Nanobody replacements against a YbjN domain-containing protein

The target is a YbjN domain-containing protein from Actinomyces graevenitzii.

Target sequence: MSAQPQVNQERVKTWLENAGLEYTVDSAGIISVNFAVCTVVIGLQHDNFIWVRAVWKANLTCTDAALLQTYVNELNAKRFMPQLGIYGRNTDTPVLRAAVAGIIMEGMSDAQLDEFMDLAIAATEGALRELSTEHPELMGESE

Starting nanobody, numbered sequentially along its chain: EVQLVESGGGVVQPGGSLRLSCVASRITSSIRIMAWYRQTPGNQRDWLATIYFRGYTYYADSVKGRFTVSRDNAKNTVYLQMNSLRPEDTALYYCRDEATGYWGQGTLVTVSS

Backbone model:
Amino acid sequence: MSAQPQVNQERVKTWLENAGLEYTVDSAGIISVNFAVCTVVIGLQHDNFIWVRAVWKANLTCTDAALLQTYVNELNAKRFMPQLGIYGRNTDTPVLRAAVAGIIMEGMSDAQLDEFMDLAIAATEGALRELSTEHPELMGESE
Amino acid sequence: EVQLVESGGGVVQPGGSLRLSCVASRITSSIRIMAWYRQTPGNQRDWLATIYFRGYTYYADSVKGRFTVSRDNAKNTVYLQMNSLRPEDTALYYCRDEATGYWGQGTLVTVSS
């Protein structure tokens, strides 16, 4: 069976560099890209999946998280992507994430990786940008 | 470093239309994420719209339905079509490369009779 080139960390980093996006890589190999309203985190799960998660910079309390859960459920029910989730809801620091994943078991061509990365960033970052305008009281001072 | 130049600003009557352009130069690859903002005196810059390389768009509620962002990747140019203009739309309009955070110098739009 013919397969496309493997998707690995170096190909993702090269894509980010060609897109003009500054990034960091932690000791676990997780890539982070900073945006105004979120941090986009990118990782690989062996040769099987690539995942893209935007972590919203909103300052959420447990009360905020509880109130947002219904809204999150409504969006997830009506949108194909991204998947929204509230994590750490019972902690002092709940977070909201938007996520997209891709299957990479058969690799990706350069064109497929380019399309996936553009879509994943637009879907995750874009959704959190919209959410930020709907909830400005939860965002810190921007400038 | 990338250089962004806005153009197309001017004076227009209420209900009128204008099309703004943002041309990117001094780049090694296409700018993937471009946004439009506007600023009135004494206020922070307000986000209006974002366009991604493949044409995905998002809009602030205040301009949805009246403004349309588009891009011509061959020309490294992003446009903002502004319709049904109101006096409240009077502002200095900026484009911004969302990946690097660089701003253009702005173009002035005045909506008055």

All structures and binding outcomes here are computed, not measured.

The first mutant carries F53I in CDR2 and shows far poorer predicted binding than the starting design, which remains the reference. F53 only grazes target D118, yet with isoleucine there the nanobody cannot be placed reliably on the target. So slight a contact does not explain the loss.

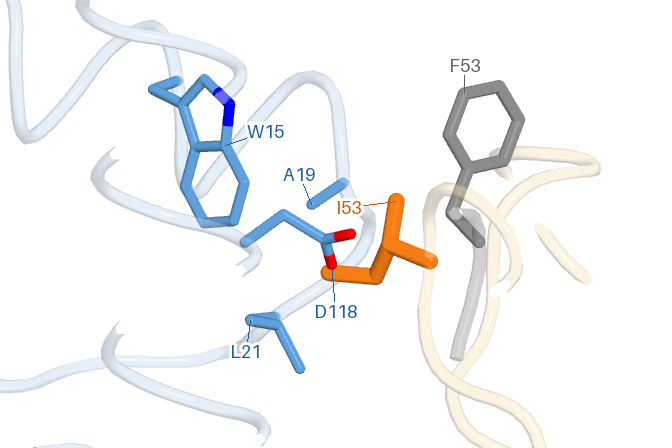
F53I near target W15, A19, L21 and D118, with the old side chain gray, the new one orange and target residues blue. Each close-up shows one of several predicted models, with close polar atoms joined by dashes; the description keeps to bonds found in a majority of the models.

When F53I, R54L and Y58N are applied together in CDR2, binding is predicted to strengthen. I53 now rests against target A19 and D118. L54 keeps the arginine's packing against target D114, E115 and D118, and the backbones of both I53 and L54 hydrogen-bond to that D118. N58 retains the tyrosine's hydrogen bond to the target A122 backbone, with less packing. The salt bridges from binder R54 and R32 to target D114 and D118 disappear, suggesting that a close backbone fit can outweigh charge pairing here. No single replacement can be credited, and all three enter the reference.

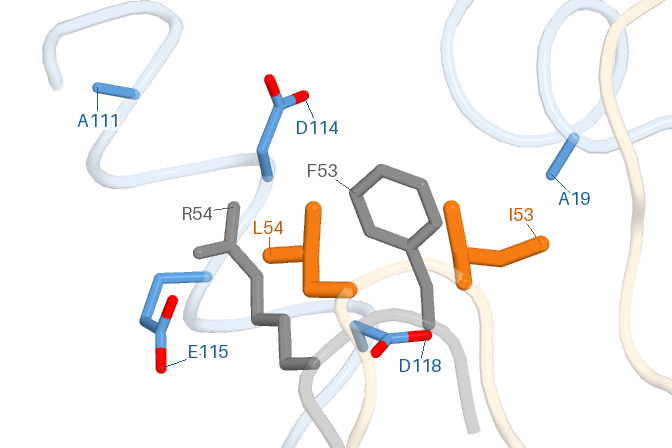
R54L and F53I beside target A19, D114, E115 and D118.

Between the reference and the A99G mutant, the better predicted binder is the mutant, by far. In CDR3, A99 leans on target L21, whereas G99 makes a backbone-to-backbone hydrogen bond with target E22. Losing the methyl group probably lets the loop approach more closely or bend more freely. A99G is carried forward.

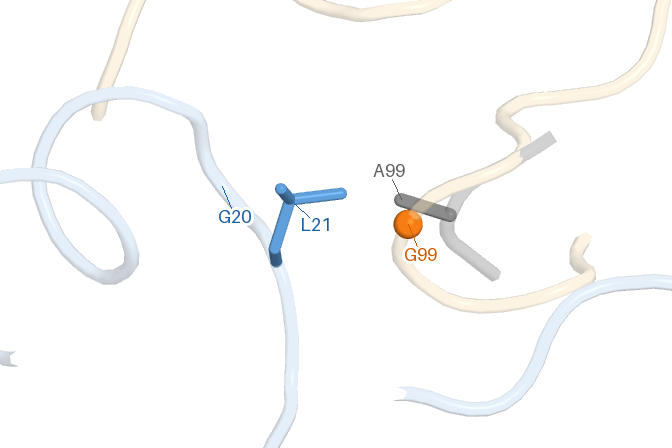
A99G beside target G20 and L21.

The R32G mutant shows essentially unchanged predicted binding. In the reference, this CDR1 arginine only brushes target A19 and G20, and glycine still brushes A19. The hydrogen bond from binder S29 to the target N18 backbone also goes, so neither it nor the arginine appears essential. The reference keeps R32.

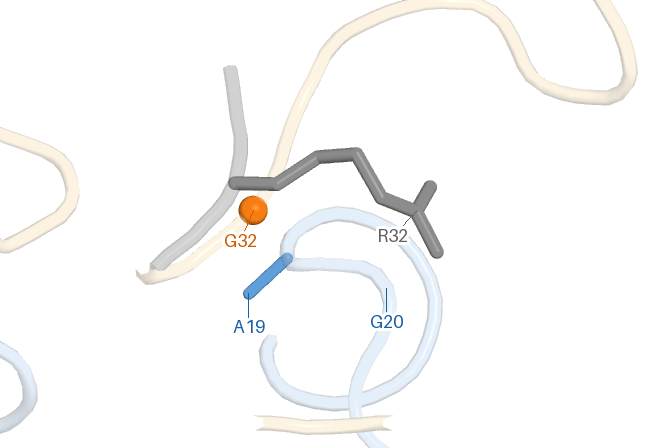
R32G beside target A19 and G20.

With S29R, I53F and N58Y applied, binding is expected to weaken greatly. R29 in CDR1 hydrogen-bonds to the target backbone at E17, where serine reached N18, and Y58 adds packing against target G126, A127 and E130. F53, however, loses the isoleucine's contact with target W15 and A19. The backbone bonds from binder positions 53 and 54 to target D118 vanish, as does the bond from binder Y56 to target E115. An unseated CDR2 is a plausible cause, though the replacements cannot be separated. None is kept.

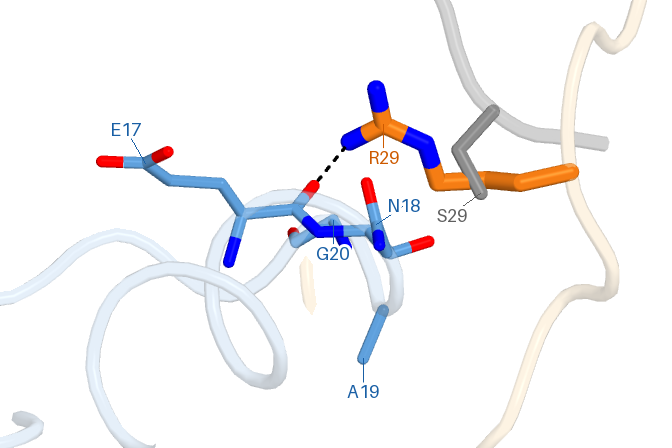
S29R near target E17, N18, A19 and G20.

Of the reference and the mutant combining I33V, N58Y and E98Y, the reference is by far the better predicted binder. The mutant has no dependable modelled position. In the reference, binder I33 lies against target L21 and F35, while binder E98 touches F35 and forms a salt bridge with target R129. Shortening one side chain and removing the other's charge could both matter, but neither effect is isolated.

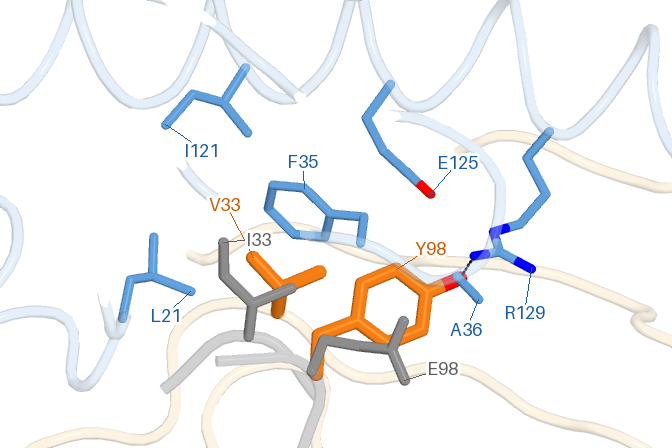
E98Y and I33V near target L21, F35, E125 and R129.

The Y56D mutant shows much poorer predicted binding and is dropped. Y56 in CDR2 hydrogen-bonds to target E115 and lies across target D118, L119 and A122. Aspartate gives up these contacts and brings a negative charge next to that D118, probably adding repulsion to the lost packing.

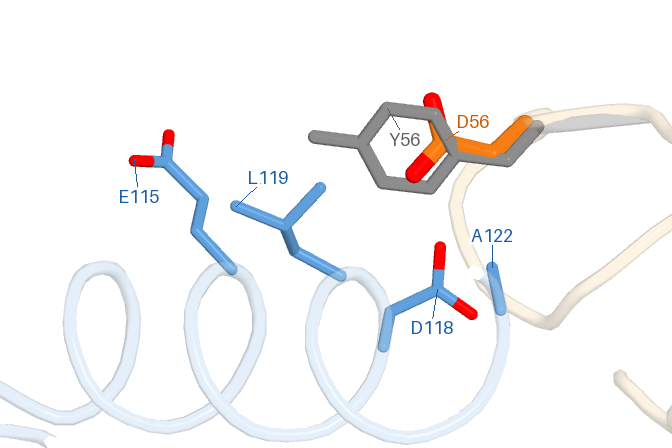
Y56D near target E115, D118, L119 and A122.

When R32F is applied, predicted binding weakens sharply, so the reference stands. Phenylalanine, like the arginine before it, makes only glancing contact with target A19. The contacts do not explain the drop, and since glycine is tolerated, lost charge alone is an unlikely cause.

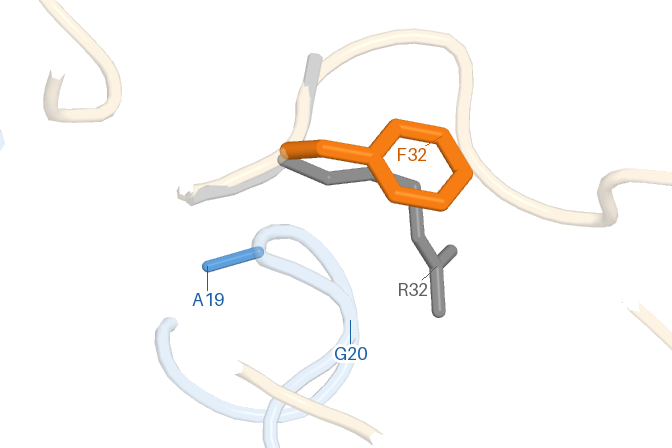
R32F beside target A19 and G20.

Between the reference and the G99D mutant, the predictions strongly favor the reference. The binder's G99 backbone bonds to that of target E22, whereas the mutant yields no trustworthy complex. Aspartate may crowd this close approach, and its charge may be unwelcome near the target glutamate.

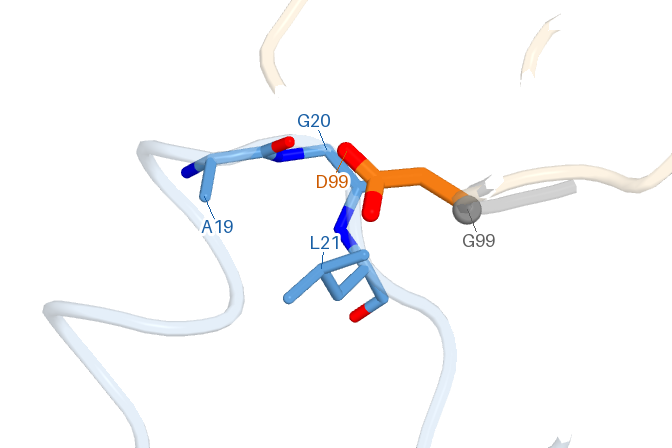
G99D laid onto the reference pose, near target A19, G20 and L21.

The T100K mutant shows better predicted binding. T100 in CDR3 already touches target E22. Lysine keeps that contact, adds a salt bridge to it and reaches target G20, against which binder R32 now also settles. The long, positive side chain seems to suit this acidic spot, outweighing the loss of binder S29's bond to target N18 and binder E98's contact with target F35. T100K joins the reference.

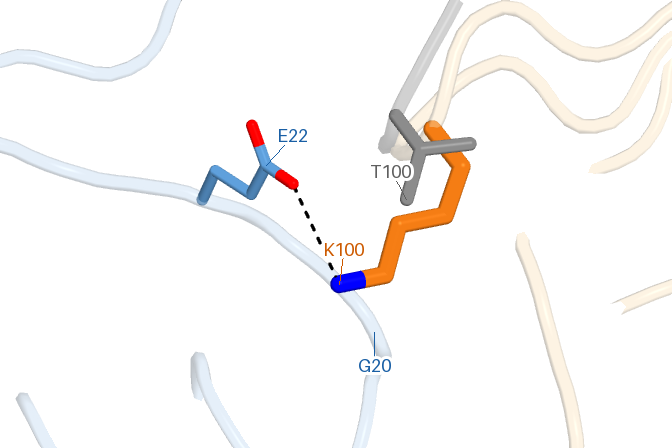
T100K beside target G20 and E22.

With I53N applied, binding is expected to weaken greatly. Asparagine preserves the backbone hydrogen bond to target D118 but loses the isoleucine's packing against target W15, A19 and D118. The bond alone is apparently not enough, and a polar amide is probably a poor match for the nonpolar tryptophan and alanine. I53 stays.

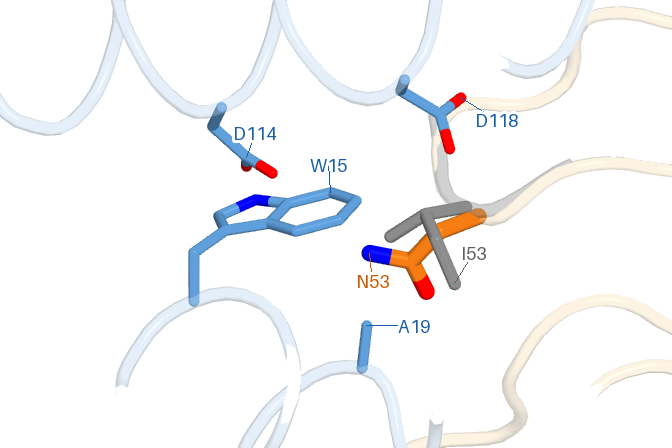
I53N near target W15, A19, D114 and D118.

Of the reference and the Y52R mutant, the reference is much the better predicted binder. Y52 in CDR2 sits against target I121 and A122 and hydrogen-bonds to target E125. Arginine could in principle pair with that glutamate, but no reliable binding arrangement emerges, which suggests that the ring's fit matters.

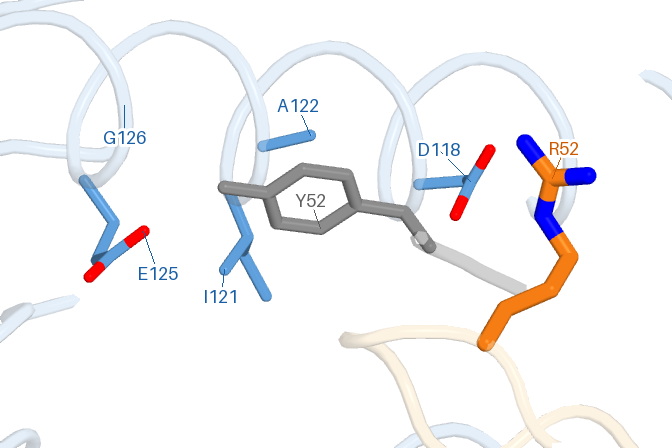
Y52R near target D118, I121, A122 and E125.

The G99L mutant shows far poorer predicted binding and is set aside. In the current reference, G99 only skims target G20, L21 and E22, and with leucine the nanobody's placement becomes uncertain. Leucine is uncharged, so size or backbone freedom explains the preference for glycine better than charge does.

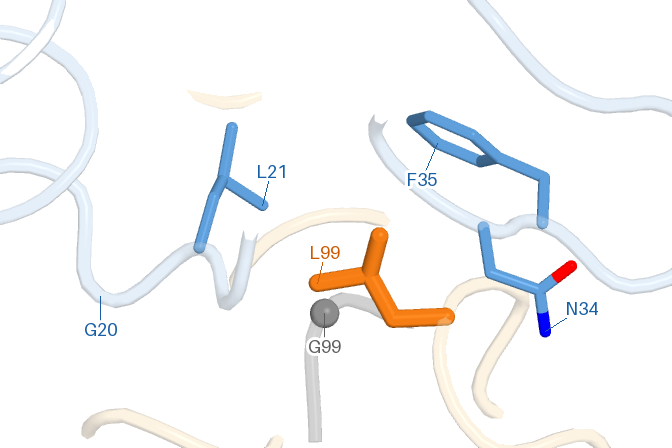
G99L near target G20, L21, N34 and F35.

When I31Y is applied, predicted binding weakens, and I31 is retained. This CDR1 isoleucine lightly touches target N18 and A19, and tyrosine adds only a faint contact with target G20. These peripheral contacts offer no clear reason for the decline.

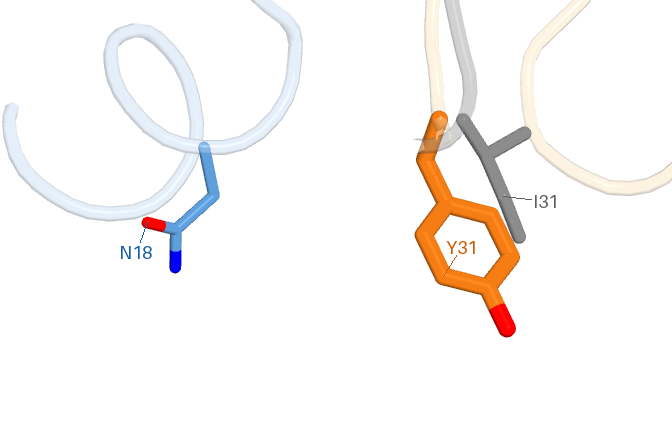
I31Y beside target N18.

Between the reference and the G99T mutant, the reference is the better modelled binder by a wide margin. Threonine packs against target L21, V33 and F35, making more contact than glycine, but binder K100 loses its salt bridge to target E22. A side chain at position 99 may shift CDR3 at a cost that the extra packing cannot repay.

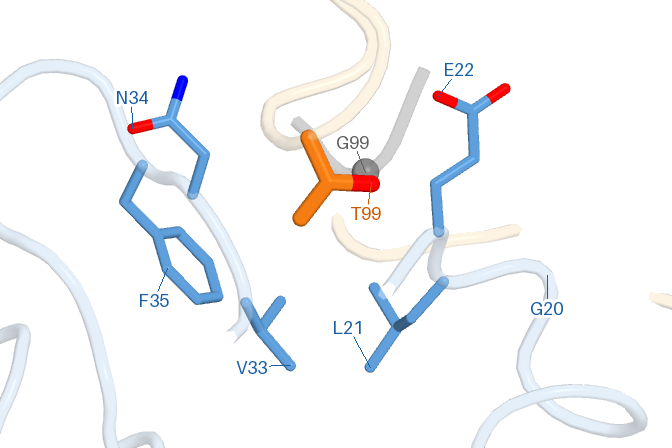
G99T near target L21, E22, V33 and F35.

The Y56A mutant shows much poorer predicted binding and is not kept. Of the tyrosine's hydrogen bond and broad packing along the target helix, only a light touch on target A122 survives. Binder N58 also moves its hydrogen bond from the target backbone at A122 to G126. Alanine adds no charge, so losing the tyrosine seems sufficient to explain both this result and Y56D.

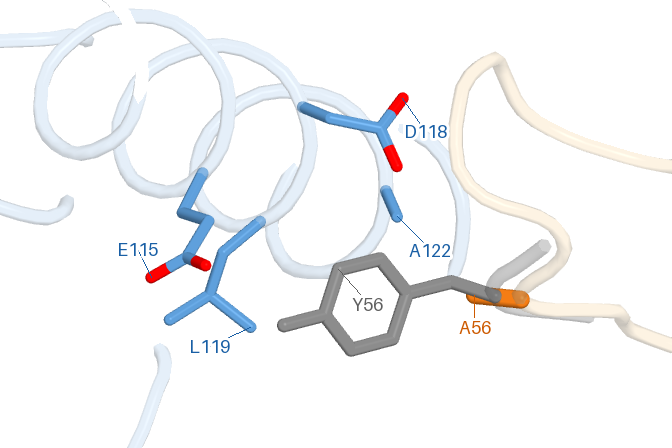
Y56A near target E115, D118, L119 and A122.

With Y52Q applied, binding is predicted to weaken severely, leaving the reference unchanged. Glutamine can donate a hydrogen bond, as Y52 does to target E125, but has no ring to lay against target I121 and A122. The mutant finds no convincing placement, suggesting that polarity alone is insufficient.

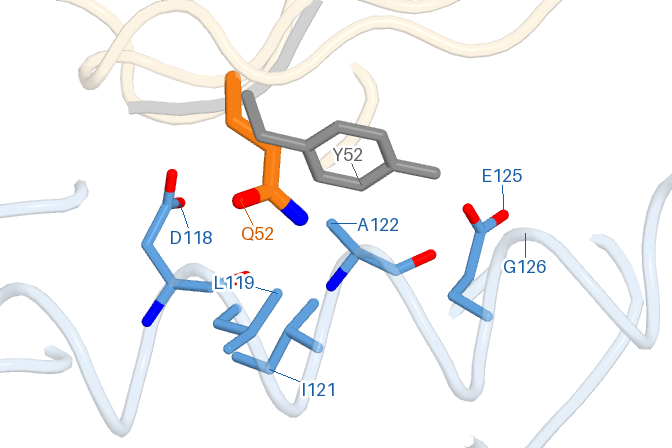
Y52Q laid onto the reference pose, near target I121, A122 and E125.

Of the reference and the Y52K mutant, the better predicted binder is the reference, by far. Lysine offers a positive charge for target E125 in place of the tyrosine's hydrogen bond and packing, yet the complex cannot be modelled with confidence. As with arginine and glutamine, a flexible polar chain seems unable to stand in for the aromatic ring.

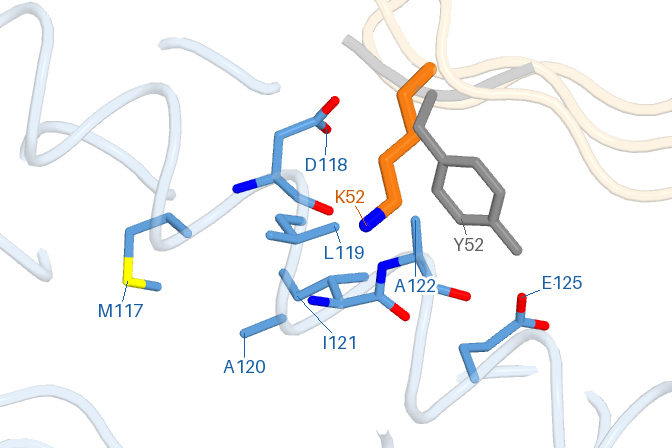
Y52K laid onto the reference pose, near target D118, I121, A122 and E125.

The best design overall carries F53I, R54L, Y58N, A99G and T100K, and is predicted to bind far better than the start, with a confidently modelled interface.

Final sequence: EVQLVESGGGVVQPGGSLRLSCVASRITSSIRIMAWYRQTPGNQRDWLATIYILGYTNYADSVKGRFTVSRDNAKNTVYLQMNSLRPEDTALYYCRDEGKGYWGQGTLVTVSS

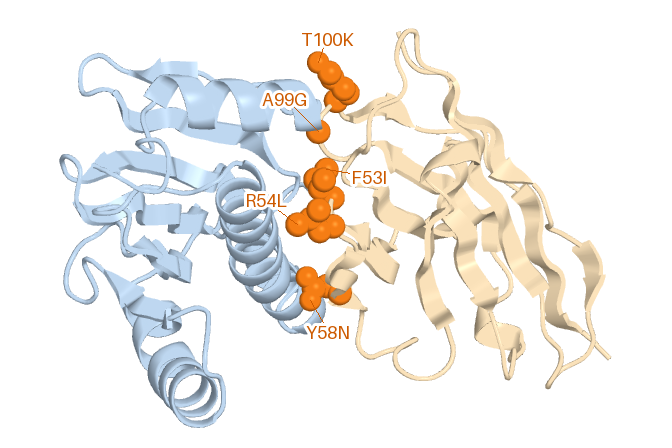
The whole final complex, with the target pale blue, the binder pale orange and side chains that differ from the start as orange spheres.

The predictions favor a binder whose CDR2 fits closely against the target helix around D114 to E125. Tyrosines at binder positions 52 and 56 supply both packing and hydrogen bonds. Nonpolar I53 reaches target W15 and A19, and the backbone at 53 and 54 bonds to target D118, though isoleucine is favored only in the company of L54 and N58. In CDR3, the preference is for glycine at 99 and a positive lysine at 100, facing target E22. The modelled interface also uses hydrophobic binder I33 against target L21 and F35, and binder Y37, W47 and E98 around target R129, although none is tested alone.

The predictions argue against a side chain at binder position 99, nonaromatic residues at 52 or 56, a polar residue at 53, and aromatic rings at 31 or 32. Although the site is acidic, they favor positive charge where it adds to existing packing, as at 100, and disfavor it where it displaces a well-seated ring, as at 52.